Interviewer: What surface does this nanobody cover on its target, a DUF333 domain-containing protein from Terasakiella sp.?

The target: MSSLAMVTLPNPASAHCNVLGGQSMTETLPNGAEFGVCHFDDNRQCGEWALLRGDCPVGGVRVTGYTTPEQRYCALTGGQLGGKDNLEICTMRNGEVCVLADLFKGICPSFTKGRM

The starting binder: QVQLVESGGGSVQAGGSLRLSCAASGSTLSDYLMGWFRQAPGKEREGVAALYWRNGFTYYANSVKGRFTVSLDNAKNTVYLQMNSLKPEDTALYYCAAVGPNEFSYFSADNMDYWGQGTQVTVSA

Predicted structure:
């Protein structure tokens, strides 16, 4: 049995999610890094940091249409899926472009914090 | 490269007030989540308050909610922590910290990009 109602690290991104009516949950990427995801109704989600930055619409993006975890992750960061030179890419809101697989593995952008 | 310098610490009687300042230099912090941590003797460093400059979001630990207020002065690139109704249990070394935008950070001591040196706050009964 778990009692998680009062647990939580004092995390501003998670607190922001809760203020907006979402449910904060943690996910683990392939490299072992943890990231927070804000869950709303109707399978709408956004990464907590992307939500705090304003890179997602309020109420999240609907994730049921993405066919791979990599595509979903790009959307959760507020990025735009695309293609270039036969590779899937994610264009982030700051203009930075990552190969989708590299983004999901934590290799891109090169200065990403929170890696193991 | 950012440097954070705290000031405003000191000794005060219970029920008193202090205002801490955290002056930032070396870069603008408009994209940073700024926060205050504290460490009491024999305890782990804990988050106290946080502010995200871009949208004005603020967050407070339950133990300080209603008594502490975090704010930002853009012209001076300085974050303040106004501490009112101070209690002996607020005695600690207070640190300013900052983390830039990313997808993997939680607001914890382990993932801050920059730290100040700390300023002591002592509250007498």

Designer: A patch formed by helices, strands and a loop near the N-terminus. All structures and effects on binding here are predictions, not measurements. Numbering is sequential along each chain, with no antibody scheme, and each round changes the parent, the best binder so far.

Interviewer: Does Y52R/N102E/F104A, in CDR2 and CDR3, give better affinity than the start?

Designer: No, predicted affinity is poorer. Two aromatic rings go and two charges arrive, but neither binder has a reliable pose to explain the drop.

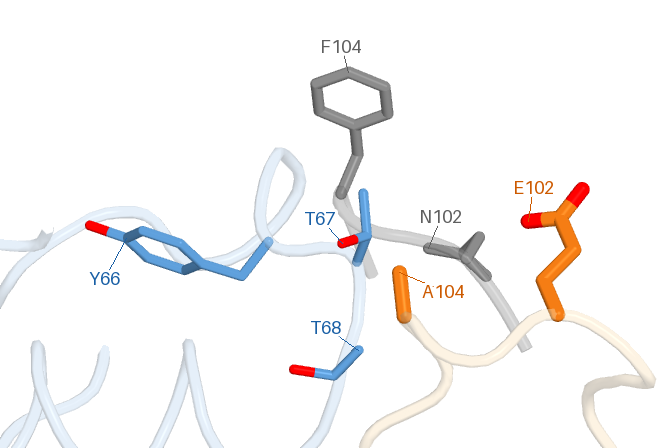
F104A and N102E near target Y66, T67 and T68, the old binder overlaid on the new pose, with old side chains gray, new ones orange and target residues blue. Each close-up shows one of several predicted models, with close polar atoms joined by dashes; the text counts only contacts that most of the models share.

Interviewer: Is N102V/D113Y, in CDR3, beneficial?

Designer: No, it is predicted to be detrimental. Polar side chains become more hydrophobic, and the binder's placement remains uncertain.

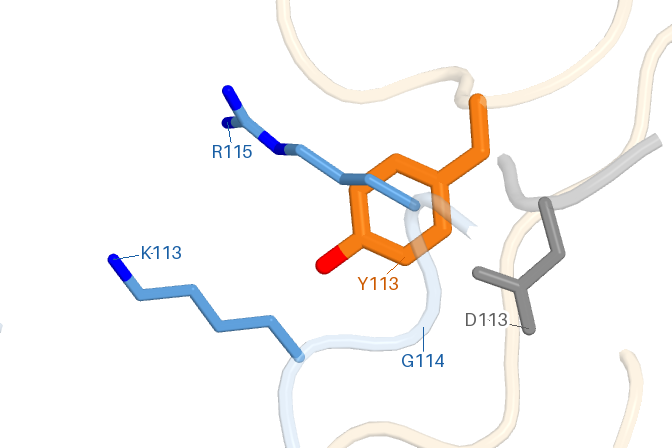
D113Y with target K113, G114 and R115.

Interviewer: Does Y106V, also in CDR3, raise binding?

Designer: It lowers predicted binding. Valine replaces a ring and its hydroxyl, again with no dependable contacts to interpret.

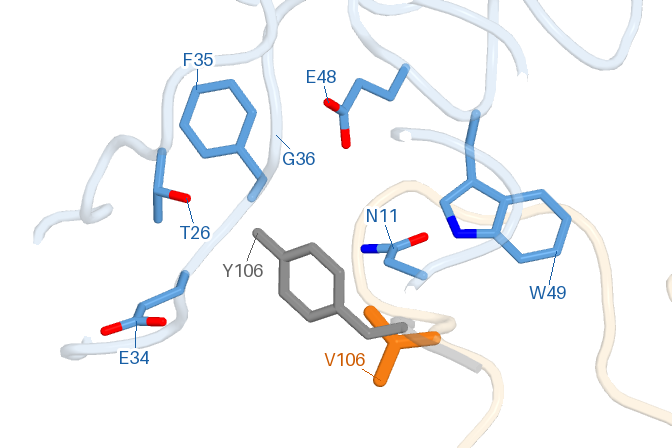
Y106V with target residues including N11, E34 and W49.

Interviewer: Does V99L, in CDR3, improve affinity?

Designer: Yes, predicted affinity is better, and this becomes the parent. A credible pose emerges, with L99 against target W49. The longer hydrophobic side chain plausibly reaches that indole ring more easily.

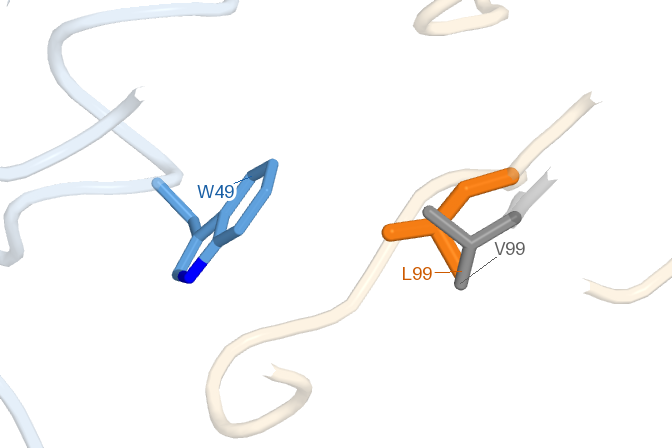
V99L with target W49.

Interviewer: Does F104H, further along CDR3, help engagement?

Designer: No, it is inconsequential in the model, so the parent stays. Phenylalanine rests on target L29, A33, E34, F35 and Y73. Histidine keeps F35 and hydrogen-bonds to Y73 and the E34 backbone. Lost packing, including binder L99 on target W49, may cancel that gain.

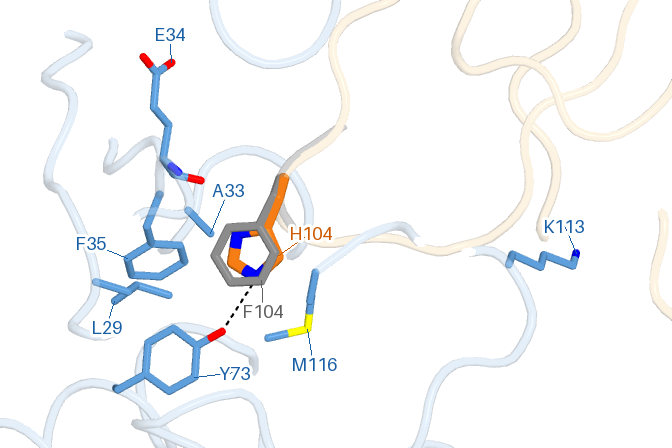
F104H with target residues including E34, F35 and Y73.

Interviewer: Say whether R54S, in CDR2, raises binding.

Designer: It doesn't; predicted binding falls sharply. The parent's arginine hydrogen-bonds to the backbone of target R53, and with serine the whole pose becomes uncertain.

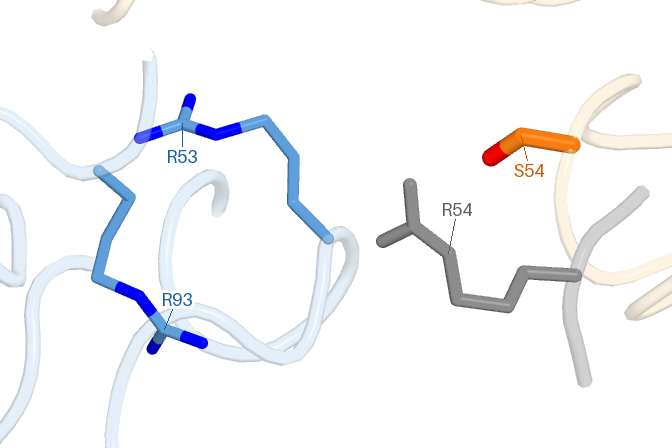
R54S with target R53 and R93.

Interviewer: Does F57Q/L99H give better affinity?

Designer: No, far poorer predicted affinity, and no trustworthy pose. In the parent, CDR2's F57 lies against target A15, H16 and L52, and L99 against W49. Polar replacements probably suit that packing badly, though their effects can't be separated.

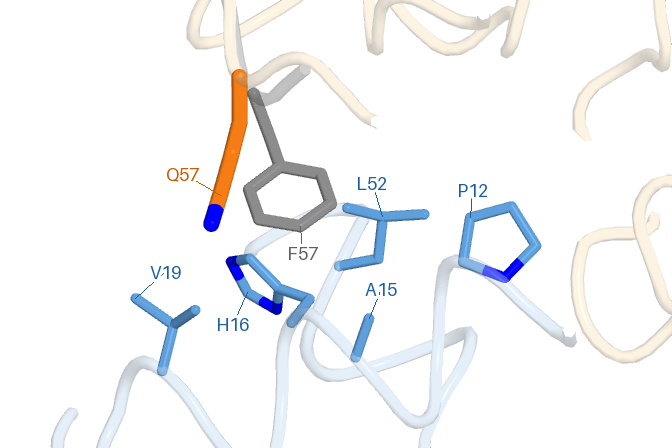
F57Q overlaid on the earlier pose, with target residues including A15, H16 and L52.

Interviewer: Can R54L/F104Y be regarded as beneficial?

Designer: No, it is modelled as detrimental, and the pose is again unsettled. Leucine cannot make arginine's side-chain hydrogen bond, and tyrosine's hydroxyl might crowd the site around target F35. Either could be responsible.

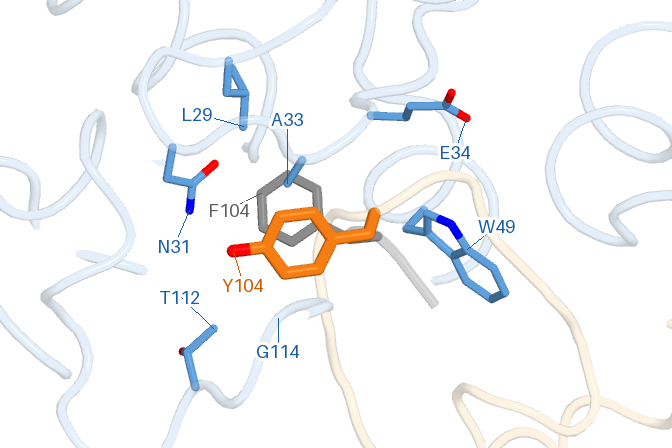
F104Y with target residues including L29, A33 and E34.

Interviewer: Does F104H/Y106S raise binding?

Designer: It does in the prediction, and both changes carry forward. H104 hydrogen-bonds to target Y73 and the E34 backbone while also packing on L29, A33 and F35. S106 gives up tyrosine's contact with target N11 and its hydrogen bond to E34. Since F104H alone is neutral, serine makes the difference in this pairing, perhaps by letting histidine settle more fully.

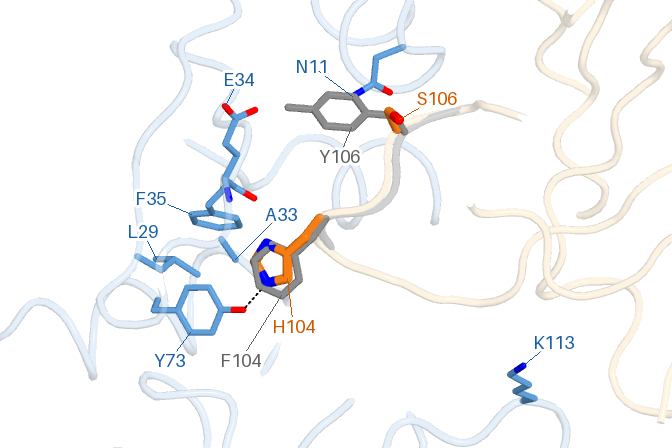
F104H and Y106S with target residues including N11, E34 and Y73.

Interviewer: Does N111D, late in CDR3, improve on that parent's affinity?

Designer: Yes, computed affinity is better, and it is kept. Asparagine has no lasting contact, whereas aspartate grazes target K113, and binder S105 gains packing on target W49. Charge attraction or a better-seated loop could explain it.

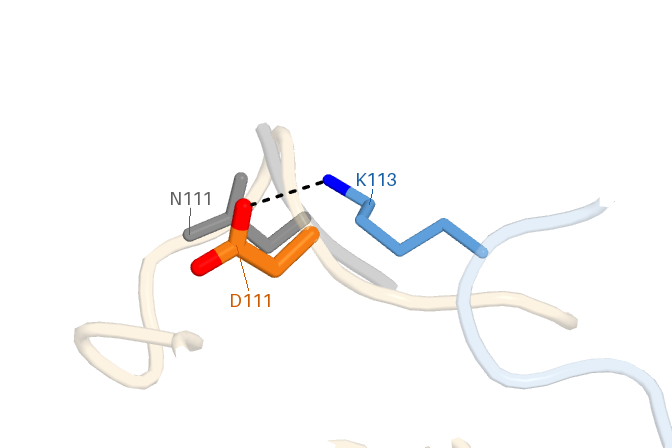
N111D with target K113.

Interviewer: Is A50F/F57S/E103Q, spanning CDR2 and CDR3, beneficial?

Designer: No, it is predicted to be strongly detrimental. Binder position 50 loses target P12, and 57 loses P12, A15, H16 and L52. Q103 still touches target T77 but lacks glutamate's salt bridge to R53. The pose shifts and binder H104 loses its hydrogen bonds. New contacts, including binder R54 with target D55, apparently don't compensate.

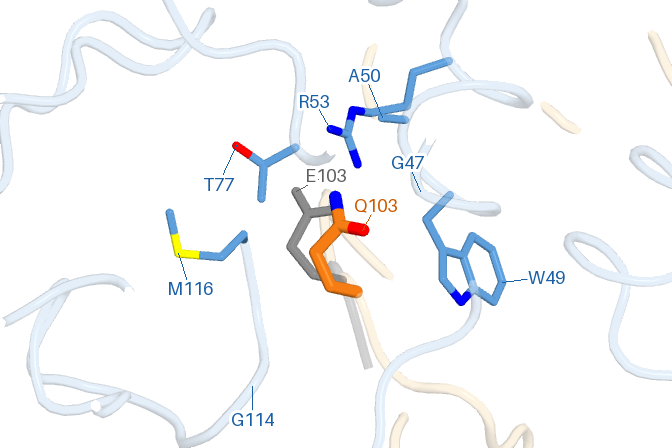
E103Q with target residues including R53 and T77.

Interviewer: Say whether S30G, in CDR1, raises binding.

Designer: It doesn't; it lowers predicted binding. Neither residue steadily touches the target, so contacts offer no explanation.

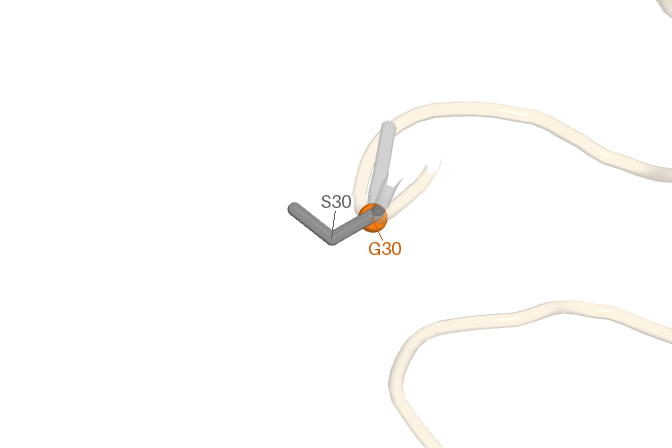
S30G, with no target residue close enough to draw.

Interviewer: Does N102T/S105I give better affinity?

Designer: No, modelled affinity is far poorer. T102 retains packing on target W49 and a backbone hydrogen bond to R53, and adds R115. But I105 only brushes target N11 and W49, where serine makes backbone hydrogen bonds, and binder H104 loses target L29 and its bond to E34. Isoleucine's bulk may displace the loop, though neither change is isolated.

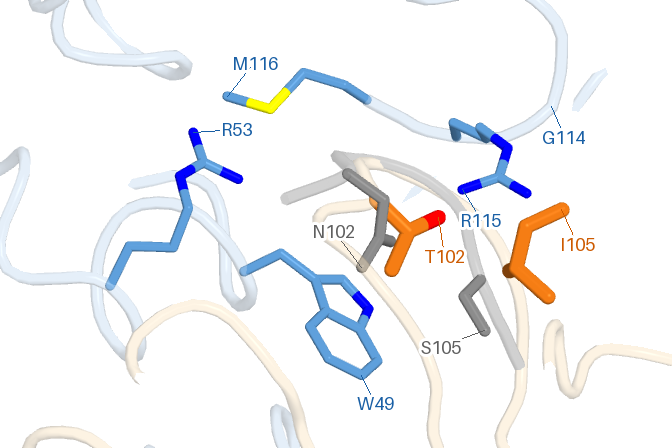
S105I and N102T with target residues including W49, R53 and R115.

Interviewer: Is Y52Q, in CDR2, good for engagement?

Designer: No, it is expected to be detrimental. Tyrosine packs on target L52 and R53, glutamine only on L52. Binder P101 picks up R53, but the broad ring presumably covers this helix better.

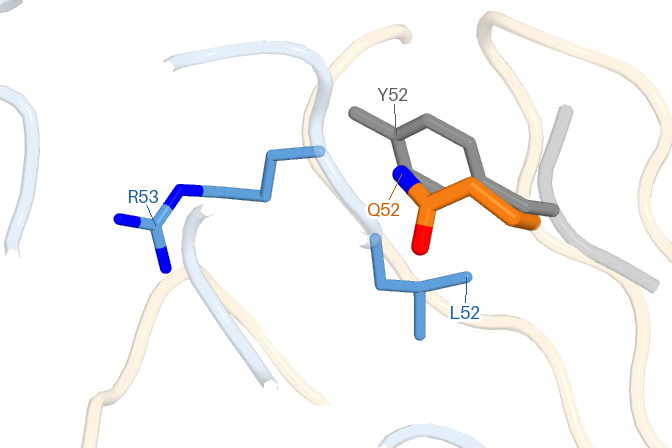
Y52Q with target L52 and R53.

Interviewer: Does D111T raise binding?

Designer: It doesn't; predicted binding drops steeply. The light touch on target K113 disappears, as does binder S105's packing on target W49. Both arrive with aspartate and are absent with asparagine or threonine, suggesting that the carboxylate helps position CDR3.

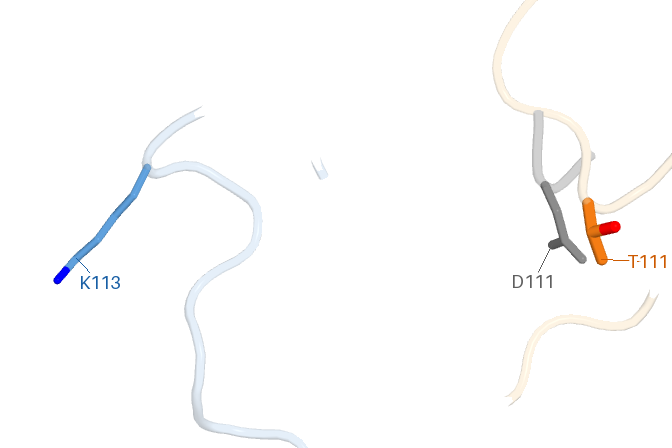
D111T with target K113.

Interviewer: Does T28G/D31N/D110S, in CDR1 and CDR3, improve affinity?

Designer: Yes, predicted affinity is better, making this the parent. Positions 28 and 31 have no stable contact before or after, and S110 loses aspartate's faint touch on target K113. Binder A50 and Y59 also lose target P12 and P10, respectively. Two negative charges go, but the contacts don't explain the gain.

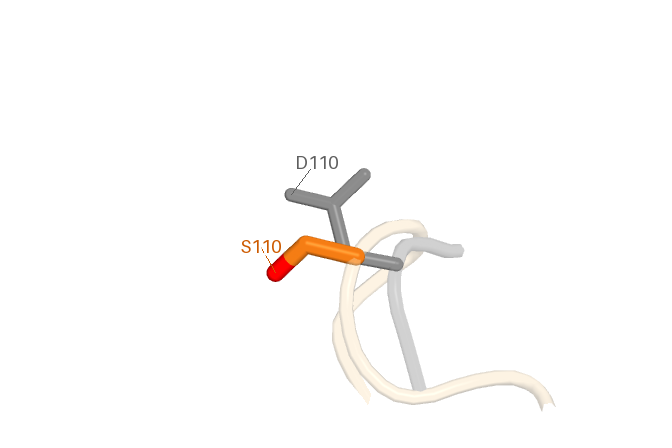
D110S, with no target residue close enough to draw.

Interviewer: Can R54G be regarded as beneficial?

Designer: No, it is highly detrimental in the model, although binder Y59 regains target P10. Arginine has no persistent contact in this parent, so the cause is unclear. Every variant replacing it fares worse, hinting at a role in charge or CDR2 shape.

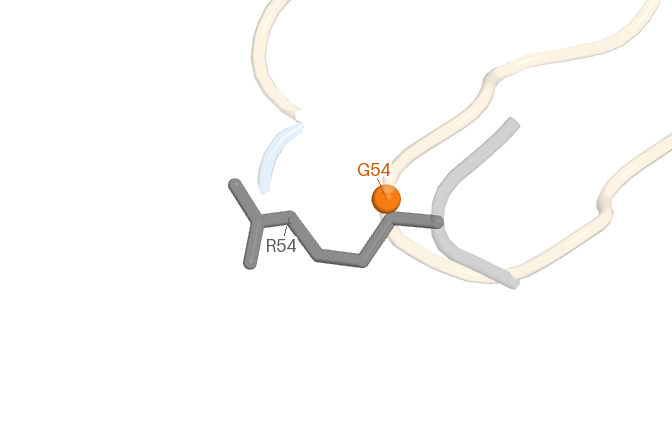
R54G, with no target residue close enough to draw.

Interviewer: Say whether F57G raises binding.

Designer: It doesn't; computed binding is much lower. Glycine removes the ring lying on target H16, and binder H104 loses target L29. That ring probably steadies the wider interface, consistent with the losses in variants carrying glutamine or serine there.

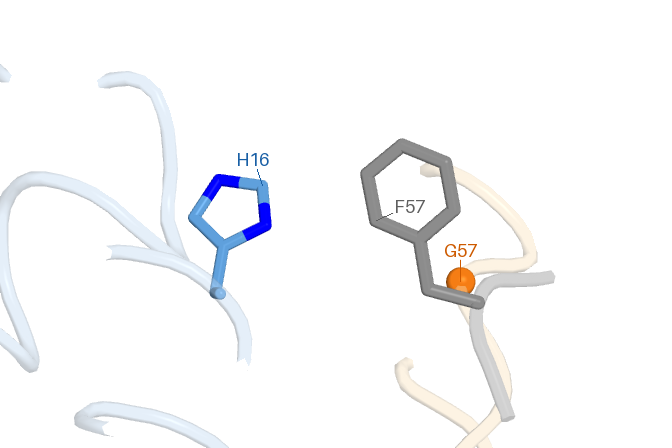
F57G with target H16.

Interviewer: Which binder is best overall?

Designer: The one combining T28G/D31N/V99L/F104H/Y106S/D110S/N111D. It is predicted to bind far better than the start, with a confidently modelled interface.

Its sequence: QVQLVESGGGSVQAGGSLRLSCAASGSGLSNYLMGWFRQAPGKEREGVAALYWRNGFTYYANSVKGRFTVSLDNAKNTVYLQMNSLKPEDTALYYCAALGPNEHSSFSASDMDYWGQGTQVTVSA

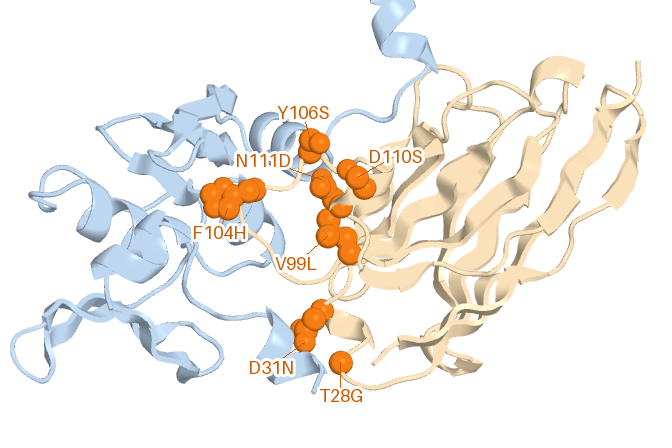
The final complex, target pale blue and binder pale orange, with side chains that differ from the start as orange spheres.

Interviewer: What does this target want from a binder?

Designer: The predictions favor surrounding target W49 with binder L33, L99, N102 and a small S105, the last two adding hydrogen bonds. They favor aromatic rings in CDR2: Y52 on target L52 and R53, and F57 on H16. Binder Y59 and F107 both cover target P12. At binder position 104, histidine paired with S106 combines packing and hydrogen bonding around target E34, F35 and Y73. Acidic binder residues meet basic target ones: E103 with R53, D113 with R115 and, loosely, D111 with K113.

They disfavor losing the rings at binder positions 52 and 57, neutralizing 111, or replacing R54 or S30, even though those two make no steady contact in the best design. Bulk at 105 and losing the charge at 103 also look risky, but that evidence comes only from combined changes.